# Reading a nanobody's interface with a DUF2185 protein

Our target is a DUF2185 domain-containing protein from Comamonadaceae: MTWNFLQPRNLAVITTNRVVAGENEVLHVSHDEDDGGWQFLDGAAFAEADALVVGLGRMIDSDPTLAELADLPEGFVAKRRSKSDAWVRERRV

Our starting nanobody, numbered sequentially along the chain, is: QVQLVESGGGLVQAEGSLRLSCLVSGDTIDDKYMGWYRQAPGKQREFVARIIGDDDLKYADSVRGRFTISKDNSKKTLYLQMGSLQPEDTAVYYCRLLSGYIYWGQGTQVTVSS

Co-folded model of the target and the binder:
Amino acid sequence: MTWNFLQPRNLAVITTNRVVAGENEVLHVSHDEDDGGWQFLDGAAFAEADALVVGLGRMIDSDPTLAELADLPEGFVAKRRSKSDAWVRERRV
Amino acid sequence: QVQLVESGGGLVQAEGSLRLSCLVSGDTIDDKYMGWYRQAPGKQREFVARIIGDDDLKYADSVRGRFTISKDNSKKTLYLQMGSLQPEDTAVYYCRLLSGYIYWGQGTQVTVSS
Repeated sequence: MTWNFLQPRNLAVITTNRVVAGENEVLHVSHDEDDGGWQFLDGAAFAEADALVVGLGRMIDSDPTLAELADLPEGFVAKRRSKSDAWVRERRV
Repeated sequence: QVQLVESGGGLVQAEGSLRLSCLVSGDTIDDKYMGWYRQAPGKQREFVARIIGDDDLKYADSVRGRFTISKDNSKKTLYLQMGSLQPEDTAVYYCRLLSGYIYWGQGTQVTVSS
């Protein structure tokens, strides 16, 4: 499988316990402008205590549809209503 | 258990310098995503600088050229060298480690007087 992200597979990224447990799908992805970090979230509210840190590669291996976002620029978010819907990208204000 | 303890803050006059330290216990820091953030009274916490592994560095525009992030893997310590300090640098400075979870220190106060 081709790795299309500029970042390495072991880059630490932020997700949630619900996403890791497979309870919710990734529906919101951000590539943060300030620190360059990535977040892979289900779009529901969560507390900081629910946040988990995993490798970028683990996120892509668990959901290959995330690979489309390899070119998401810093300062952008991508959102979709379901795993079968297209991503909509927007600049975070 | 993983703990982060910041030190090195204090009161300093404008144009002065400080070096902050963040000692990590309970984990290694060699390949980690670590950074410094700060929060001034009445403002949101903001990014200052981060290091990924040994050499992938990023700085906020407001501190570039004045602050230097570094670390010593064997001492499990992250540093922030702050030079040319100005009153607007006054804040509580927090160390952050991404390692399974998001870990924060309790912060160290930096106060820059005119």

All the structures and binding outcomes here are computer predictions, not measurements.

## CDR3, with a look at CDR1

We begin with L98V, in the binder's CDR3, which is predicted to impair binding severely. Leu98 rests against the target's Ala12 and Val53, but with valine there the model finds no reliable placement for the nanobody. Valine is still hydrophobic, so the likely trouble is shape: it is shorter and branches nearer the backbone. The starting design remains the current lead.

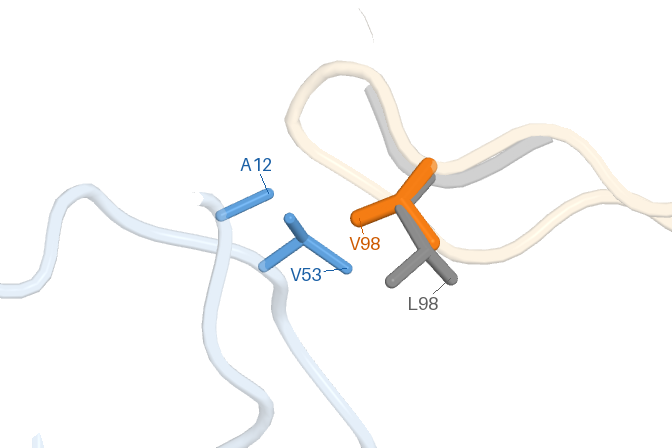
L98V is overlaid on the earlier pose, with the old side chain gray, the new one orange, and target residues Ala12 and Val53 blue. The close-ups each come from a single predicted structure, whose polar contacts are dashed; a bond that most other predictions lack is treated as absent in the text.

The second trial, L98R, is predicted to diminish binding sharply as well. Again no dependable complex emerges. Arginine has length to spare, but it would presumably bring a charge onto the nonpolar patch that leucine covers. We keep Leu98.

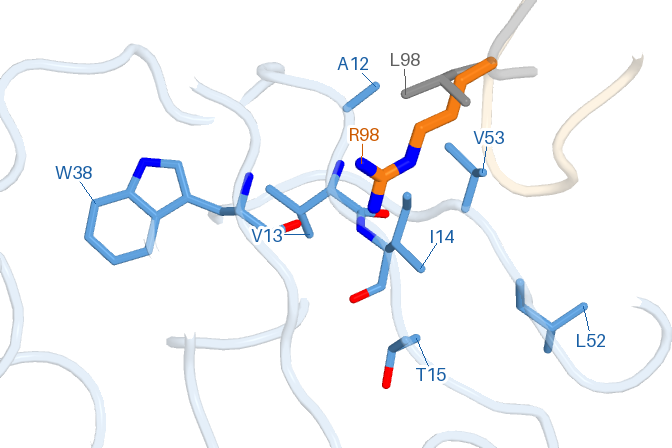
L98R is overlaid on the earlier pose, near target residues including Ala12, Ile14 and Val53.

Further along CDR3, Y101L leaves predicted binding about the same. Tyr101 lies against the target's Leu52, whereas leucine only grazes Ala51, Leu52 and Val53. Elsewhere, the binder's Lys58 trades a hydrogen bond to the target's Asp34 backbone for packing against that residue. The tyrosine ring seems to contribute little, and the current lead stands.

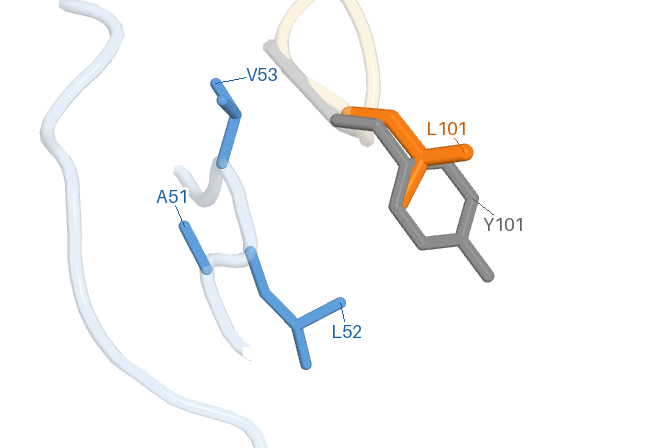
Y101L appears beside target residues Ala51, Leu52 and Val53.

Now take Y33D, in CDR1, which is predicted to impair binding greatly. Tyr33 covers the target's Leu11 and Ala12 and hydrogen bonds to the backbone of Asp35. The variant has no trustworthy pose and is dropped. Aspartate probably offers too little surface, and its charge may repel that acidic target loop.

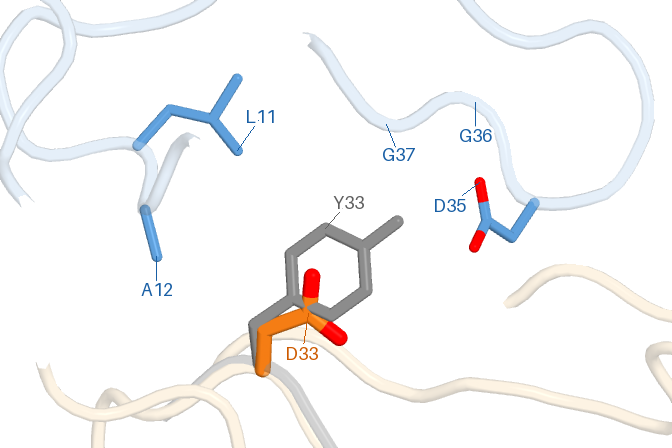
Y33D is placed on the earlier pose, with target Leu11, Ala12 and Asp35 through Gly37.

Back in CDR3, S99I is predicted to diminish binding by a wide margin. Ser99 only brushes the target's Val53, yet the isoleucine variant cannot be placed with confidence. So faint a contact does not explain the result. Serine stays.

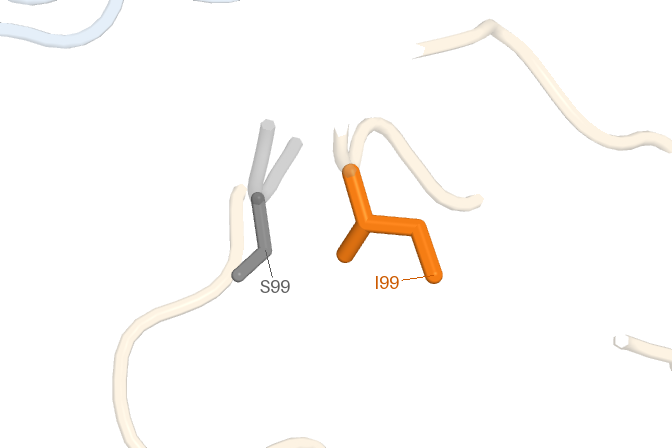
S99I is shown with no target residue near enough to draw.

Next comes Y101R, and it is predicted to boost binding strongly. The binder gives up tyrosine's packing against target Leu52, and arginine instead hydrogen bonds to the backbone of Ala49, in a target helix. Since leucine made little difference here, the benefit probably comes from what arginine adds: a long, positively charged donor that can reach a backbone carbonyl. This design becomes the current lead.

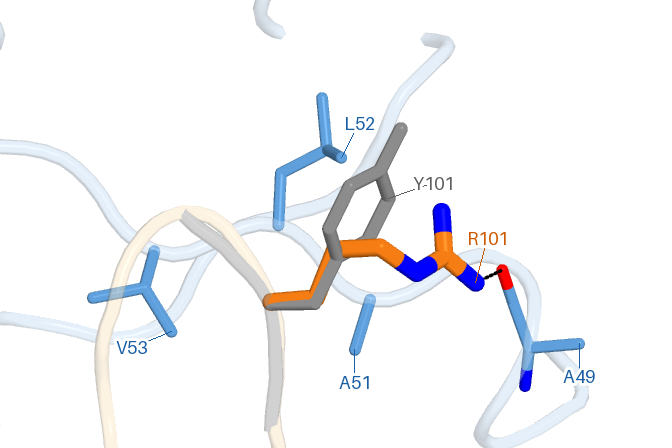
Y101R appears with target residues Ala49, Ala51, Leu52 and Val53.

On that background, L98I and S99Y together are predicted to impair binding heavily. Where Leu98 met target Ala12 and Val53, and Ser99 skimmed Val53, we now have no reliable complex to inspect. Both positions have been sensitive on their own, so either change could be responsible. Neither is kept.

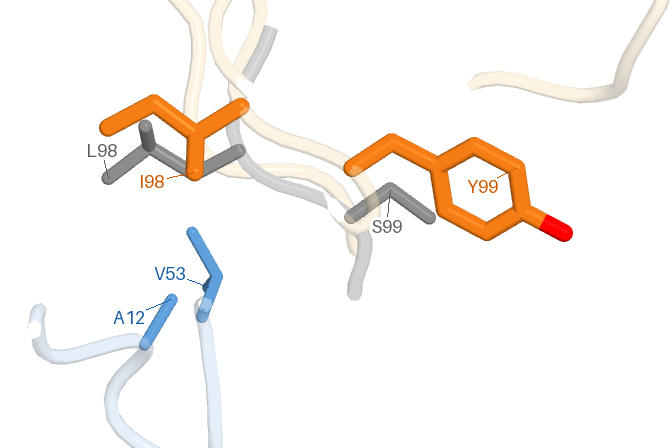
L98I and S99Y appear with target residues Ala12 and Val53.

## The acidic loop and the Val53 strand

Let's turn to CDR2, where R50H is predicted to diminish binding steeply. Arg50 donates a hydrogen bond to the backbone of the target's Asp35, while histidine hardly reaches that residue. Being shorter and mostly neutral, histidine plausibly suits this acidic loop less well. Arginine remains.

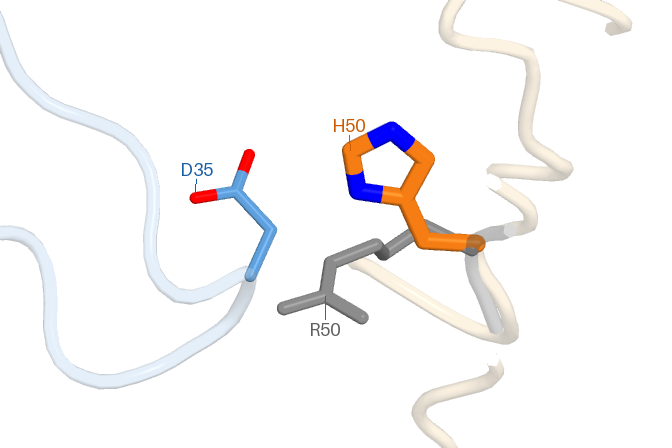
R50H is shown next to the target's Asp35.

The following trial combines K58G in CDR2 with R101Y, and is predicted to impair binding severely. In the current lead, Lys58 hydrogen bonds to the backbones of target Glu33 and Asp34, leans on Asp34 and Asp35, and forms a salt bridge with Glu74. Glycine has no side chain for that work, and the reversion at 101 removes the arginine that reaches target Ala49. Both losses may matter, but the variant has no credible pose and is set aside.

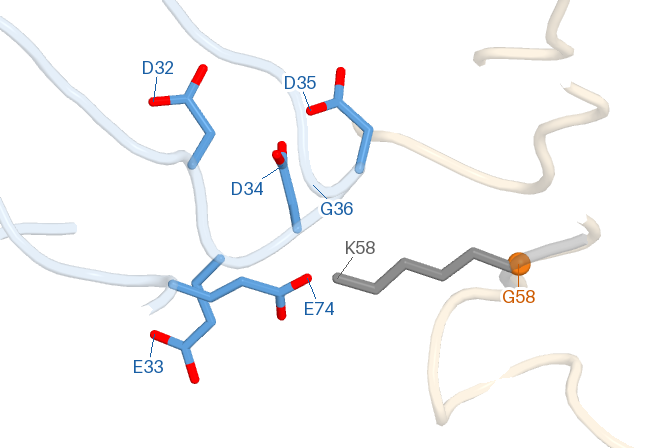
K58G is overlaid on the earlier pose, with target Asp32 through Gly36 and Glu74.

In CDR3, the pair G100D and I102V is predicted to diminish binding greatly. Position 100 keeps its main-chain hydrogen bond with the target's Val53. Valine at 102 still touches target Ile14 but loses isoleucine's contact with Ala51, and the binder's Trp104 loses its hydrogen bond to target Glu48. Thinner packing and an added negative charge are both plausible causes. The current lead holds.

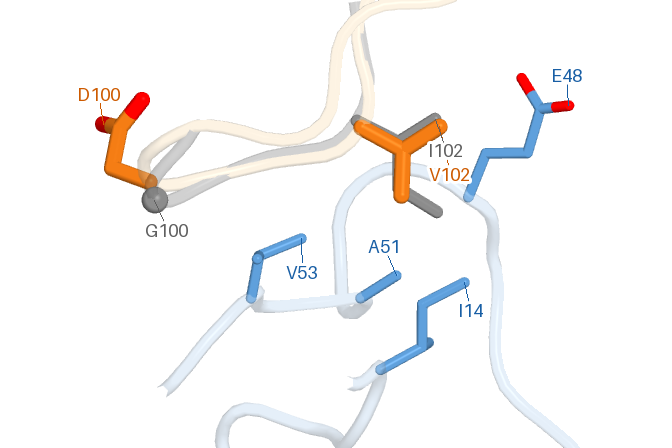
G100D and I102V appear with target Ile14, Glu48, Ala51 and Val53.

G100L, tried alone, is also predicted to impair binding greatly. The backbone hydrogen bond with target Val53 survives again, so the contacts do not account for the drop. Perhaps the loop needs a conformation that glycine adopts most easily, which would fit the aspartate trial too. We retain Gly100.

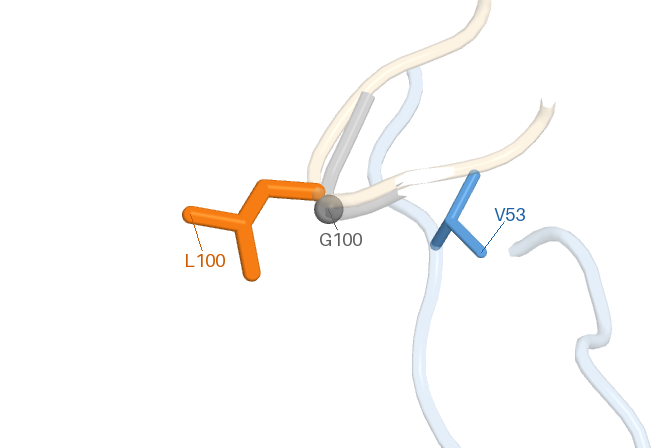
G100L is shown beside the target's Val53.

With K58R and R101G together, the prediction is diminished binding. Arg58 preserves most of what lysine does, including the bonds to the target's Glu33 and Asp34 backbones and the salt bridge with Glu74. Gly101 loses the bond to target Ala49 and only skims Ala51 and Val53. Meanwhile the binder's Tyr33 gains a hydrogen bond to target Asp35 but comes off Leu11. Losing Arg101 is a natural suspect, though this trial does not isolate it. Neither change goes forward.

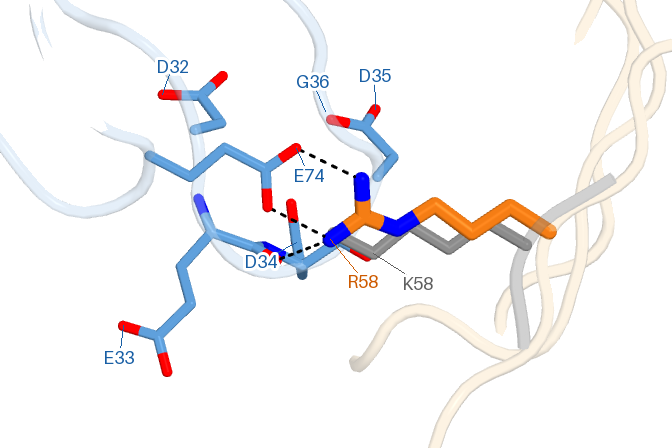
K58R appears with target Asp32 through Gly36 and Glu74.

## Around Leu11 and across the binder's loops

We return to CDR1 with Y33W, which is predicted to improve binding. In the current lead, Tyr33 packs against target Leu11 and Ala12 and hydrogen bonds to the backbones of Asp35 and Gly37. Tryptophan makes neither bond and lies across Leu11, Asp35 and Gly37. Set beside the aspartate result, this suggests that a broad aromatic surface matters more here than hydrogen bonding. Trp33 joins Arg101 in the current lead.

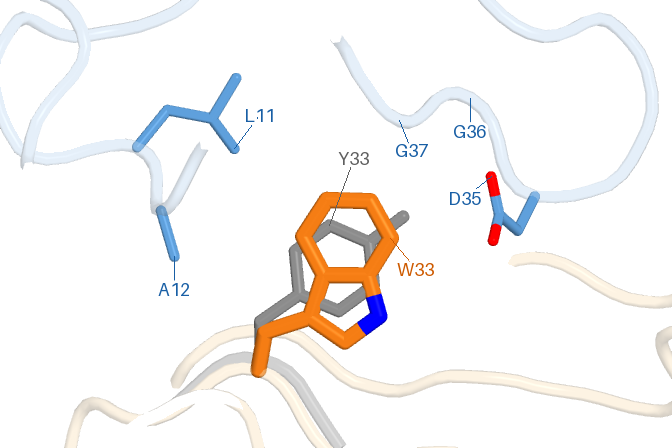
Y33W appears with target Leu11, Ala12 and Asp35 through Gly37.

Two CDR2 changes, I52K and K58Y, are predicted to diminish binding sharply. Ile52 lightly touches the target's Leu11, and Lys58 engages the acidic loop and Glu74. The model cannot settle on a pose for the variant. Tyrosine cannot form lysine's salt bridge, and a charge near Leu11 may also be unwelcome. The pair is discarded.

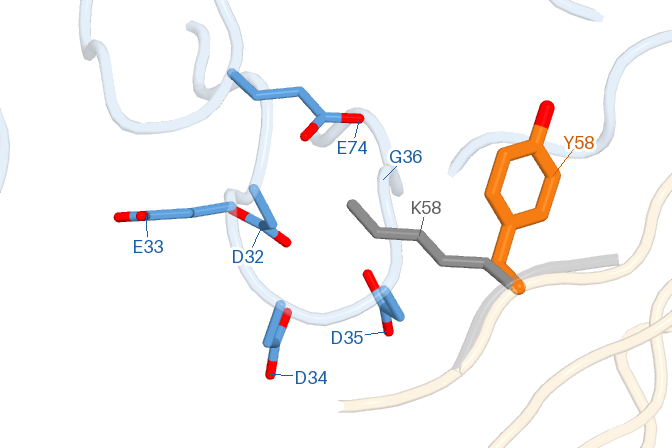
K58Y is placed on the earlier pose, with target Asp32 through Gly36 and Glu74.

R50K with S99N is predicted to impair binding severely. The current lead has Arg50 bonded to the target's Asp35 backbone and Ser99 just reaching Val53; the variant yields no dependable complex. Lysine keeps the charge but lacks arginine's flat array of donors, which might matter. Position 99 has been sensitive too, however, so the cause stays open and both residues stay put.

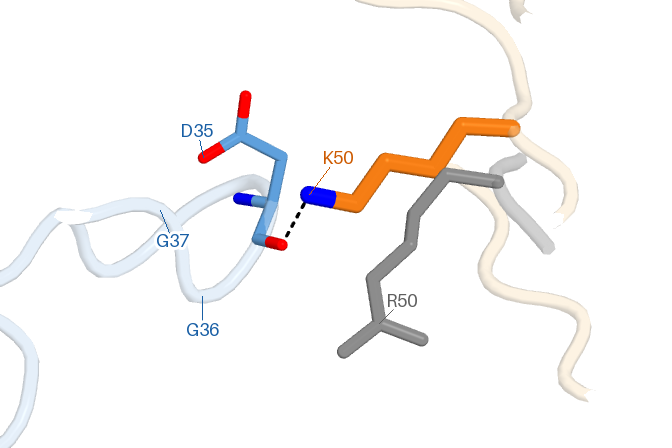
R50K is shown with target Asp35, Gly36 and Gly37.

Now consider D54N and D55S in CDR2, which together are predicted to boost binding. Neither position holds a stable contact with the target, before or after, so contacts offer no explanation. One reasonable inference is that removing two negative charges eases long-range repulsion from an acidic target. We cannot divide the credit, and both changes enter the current lead.

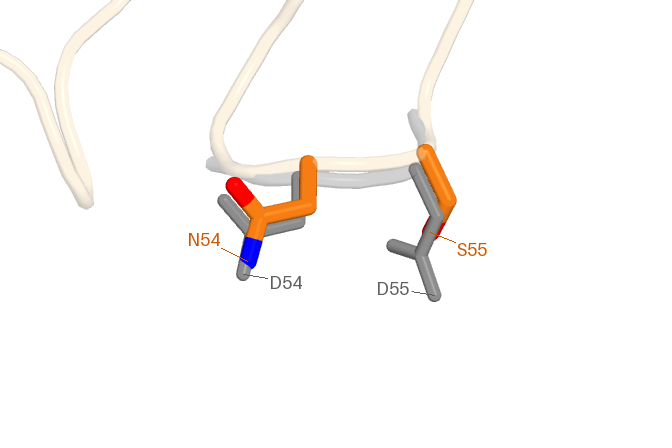
D54N and D55S are shown with no target residue near enough to draw.

Combining R50G with R101S is predicted to diminish binding drastically. Gly50 loses the bond to the target's Asp35 backbone, and Ser101 loses the one to Ala49, merely grazing Val53. The binder's Lys58 picks up packing against target Gly36, apparently too little to make up for two long, charged donors. Both arginines are retained.

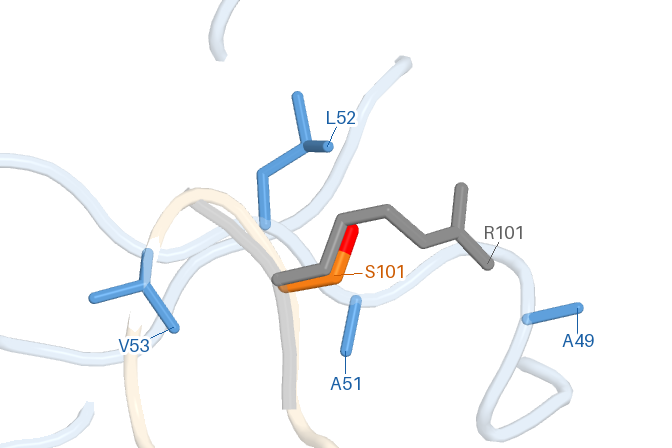
R101S appears with target Ala49, Ala51, Leu52 and Val53.

For R50Y with L98F, the prediction is heavily impaired binding. Arg50's bond to target Asp35 and Leu98's fit against Ala12 and Val53 give way to a complex too uncertain to interpret. Rigid rings may fit poorly at either site, in keeping with the other replacements tried there. The current lead is unchanged.

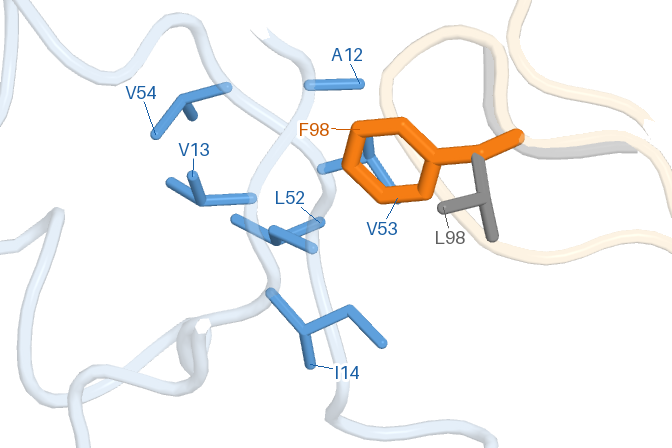
L98F is overlaid on the earlier pose, near target residues including Ala12, Ile14 and Val53.

In CDR2, I52G is predicted to impair binding greatly. Ile52 makes only glancing contact with target Leu11, and glycine makes no lasting contact at all. Other binder residues respond: Trp33 gains packing with target Ala12 but loses it with Asp35, and Ile102 comes away from Ala51. Isoleucine may therefore help hold the binding surface in shape, and it stays.

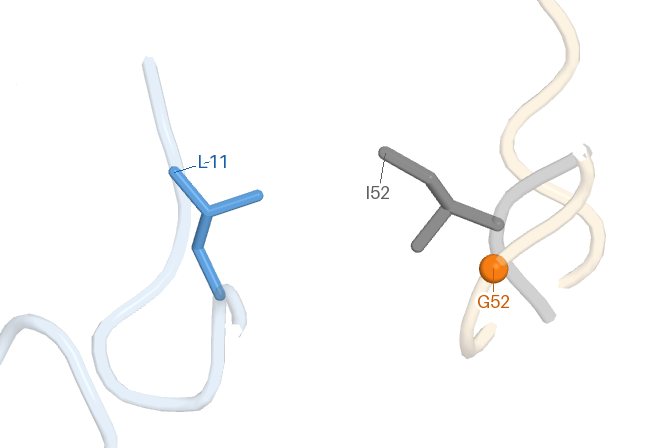
I52G is shown beside the target's Leu11.

## The interface as a whole

The best design overall carries Y33W, D54N, D55S and Y101R, which together are predicted to improve binding greatly over the start, with a confidently modelled interface.

Its sequence is: QVQLVESGGGLVQAEGSLRLSCLVSGDTIDDKWMGWYRQAPGKQREFVARIIGNSDLKYADSVRGRFTISKDNSKKTLYLQMGSLQPEDTAVYYCRLLSGRIYWGQGTQVTVSS

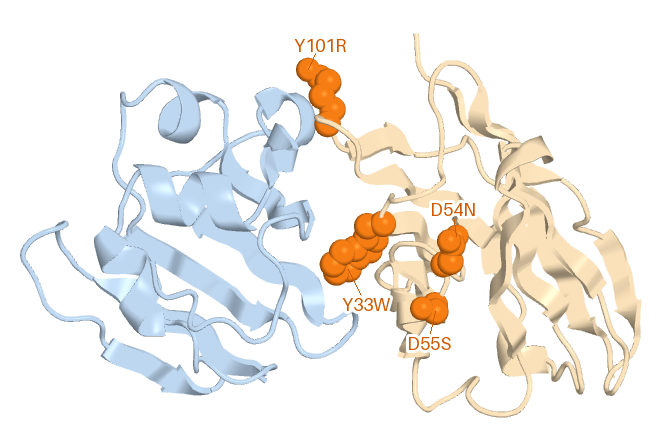
The whole final complex shows the target in pale blue and the binder in pale orange, with side chains that differ from the start as orange spheres.

So what does this target want? Around its acidic loop, Glu33 to Asp35, the predictions favor long, positive side chains on the binder: Arg50 bonding to the backbone, and Lys58 doing likewise while pairing with target Glu74. The binder's Tyr37, Phe47 and Arg96 also converge on Asp35, and Trp104 bonds to target Glu48, although no trial varies those four. At binder position 33, a large aromatic ring does best, spanning target Leu11 and the loop.

Along CDR3, the predictions favor leucine at 98 against target Ala12 and Val53, glycine at 100 beside the Val53 backbone, and arginine at 101 reaching Ala49. Isoleucine at 102 covers target Ile14 and Ala51, though it is varied only as part of a pair. In CDR2, neutral polar residues at 54 and 55 are preferred to two aspartates.

The predictions argue against reshaping the binder's Leu98, adding a side chain at 100, putting an acid at 33, or stripping away the basic residues that reach the target's backbone. They also favor leaving its Ile52 and Ser99 alone: a residue that scarcely meets the target can still matter a great deal to predicted binding.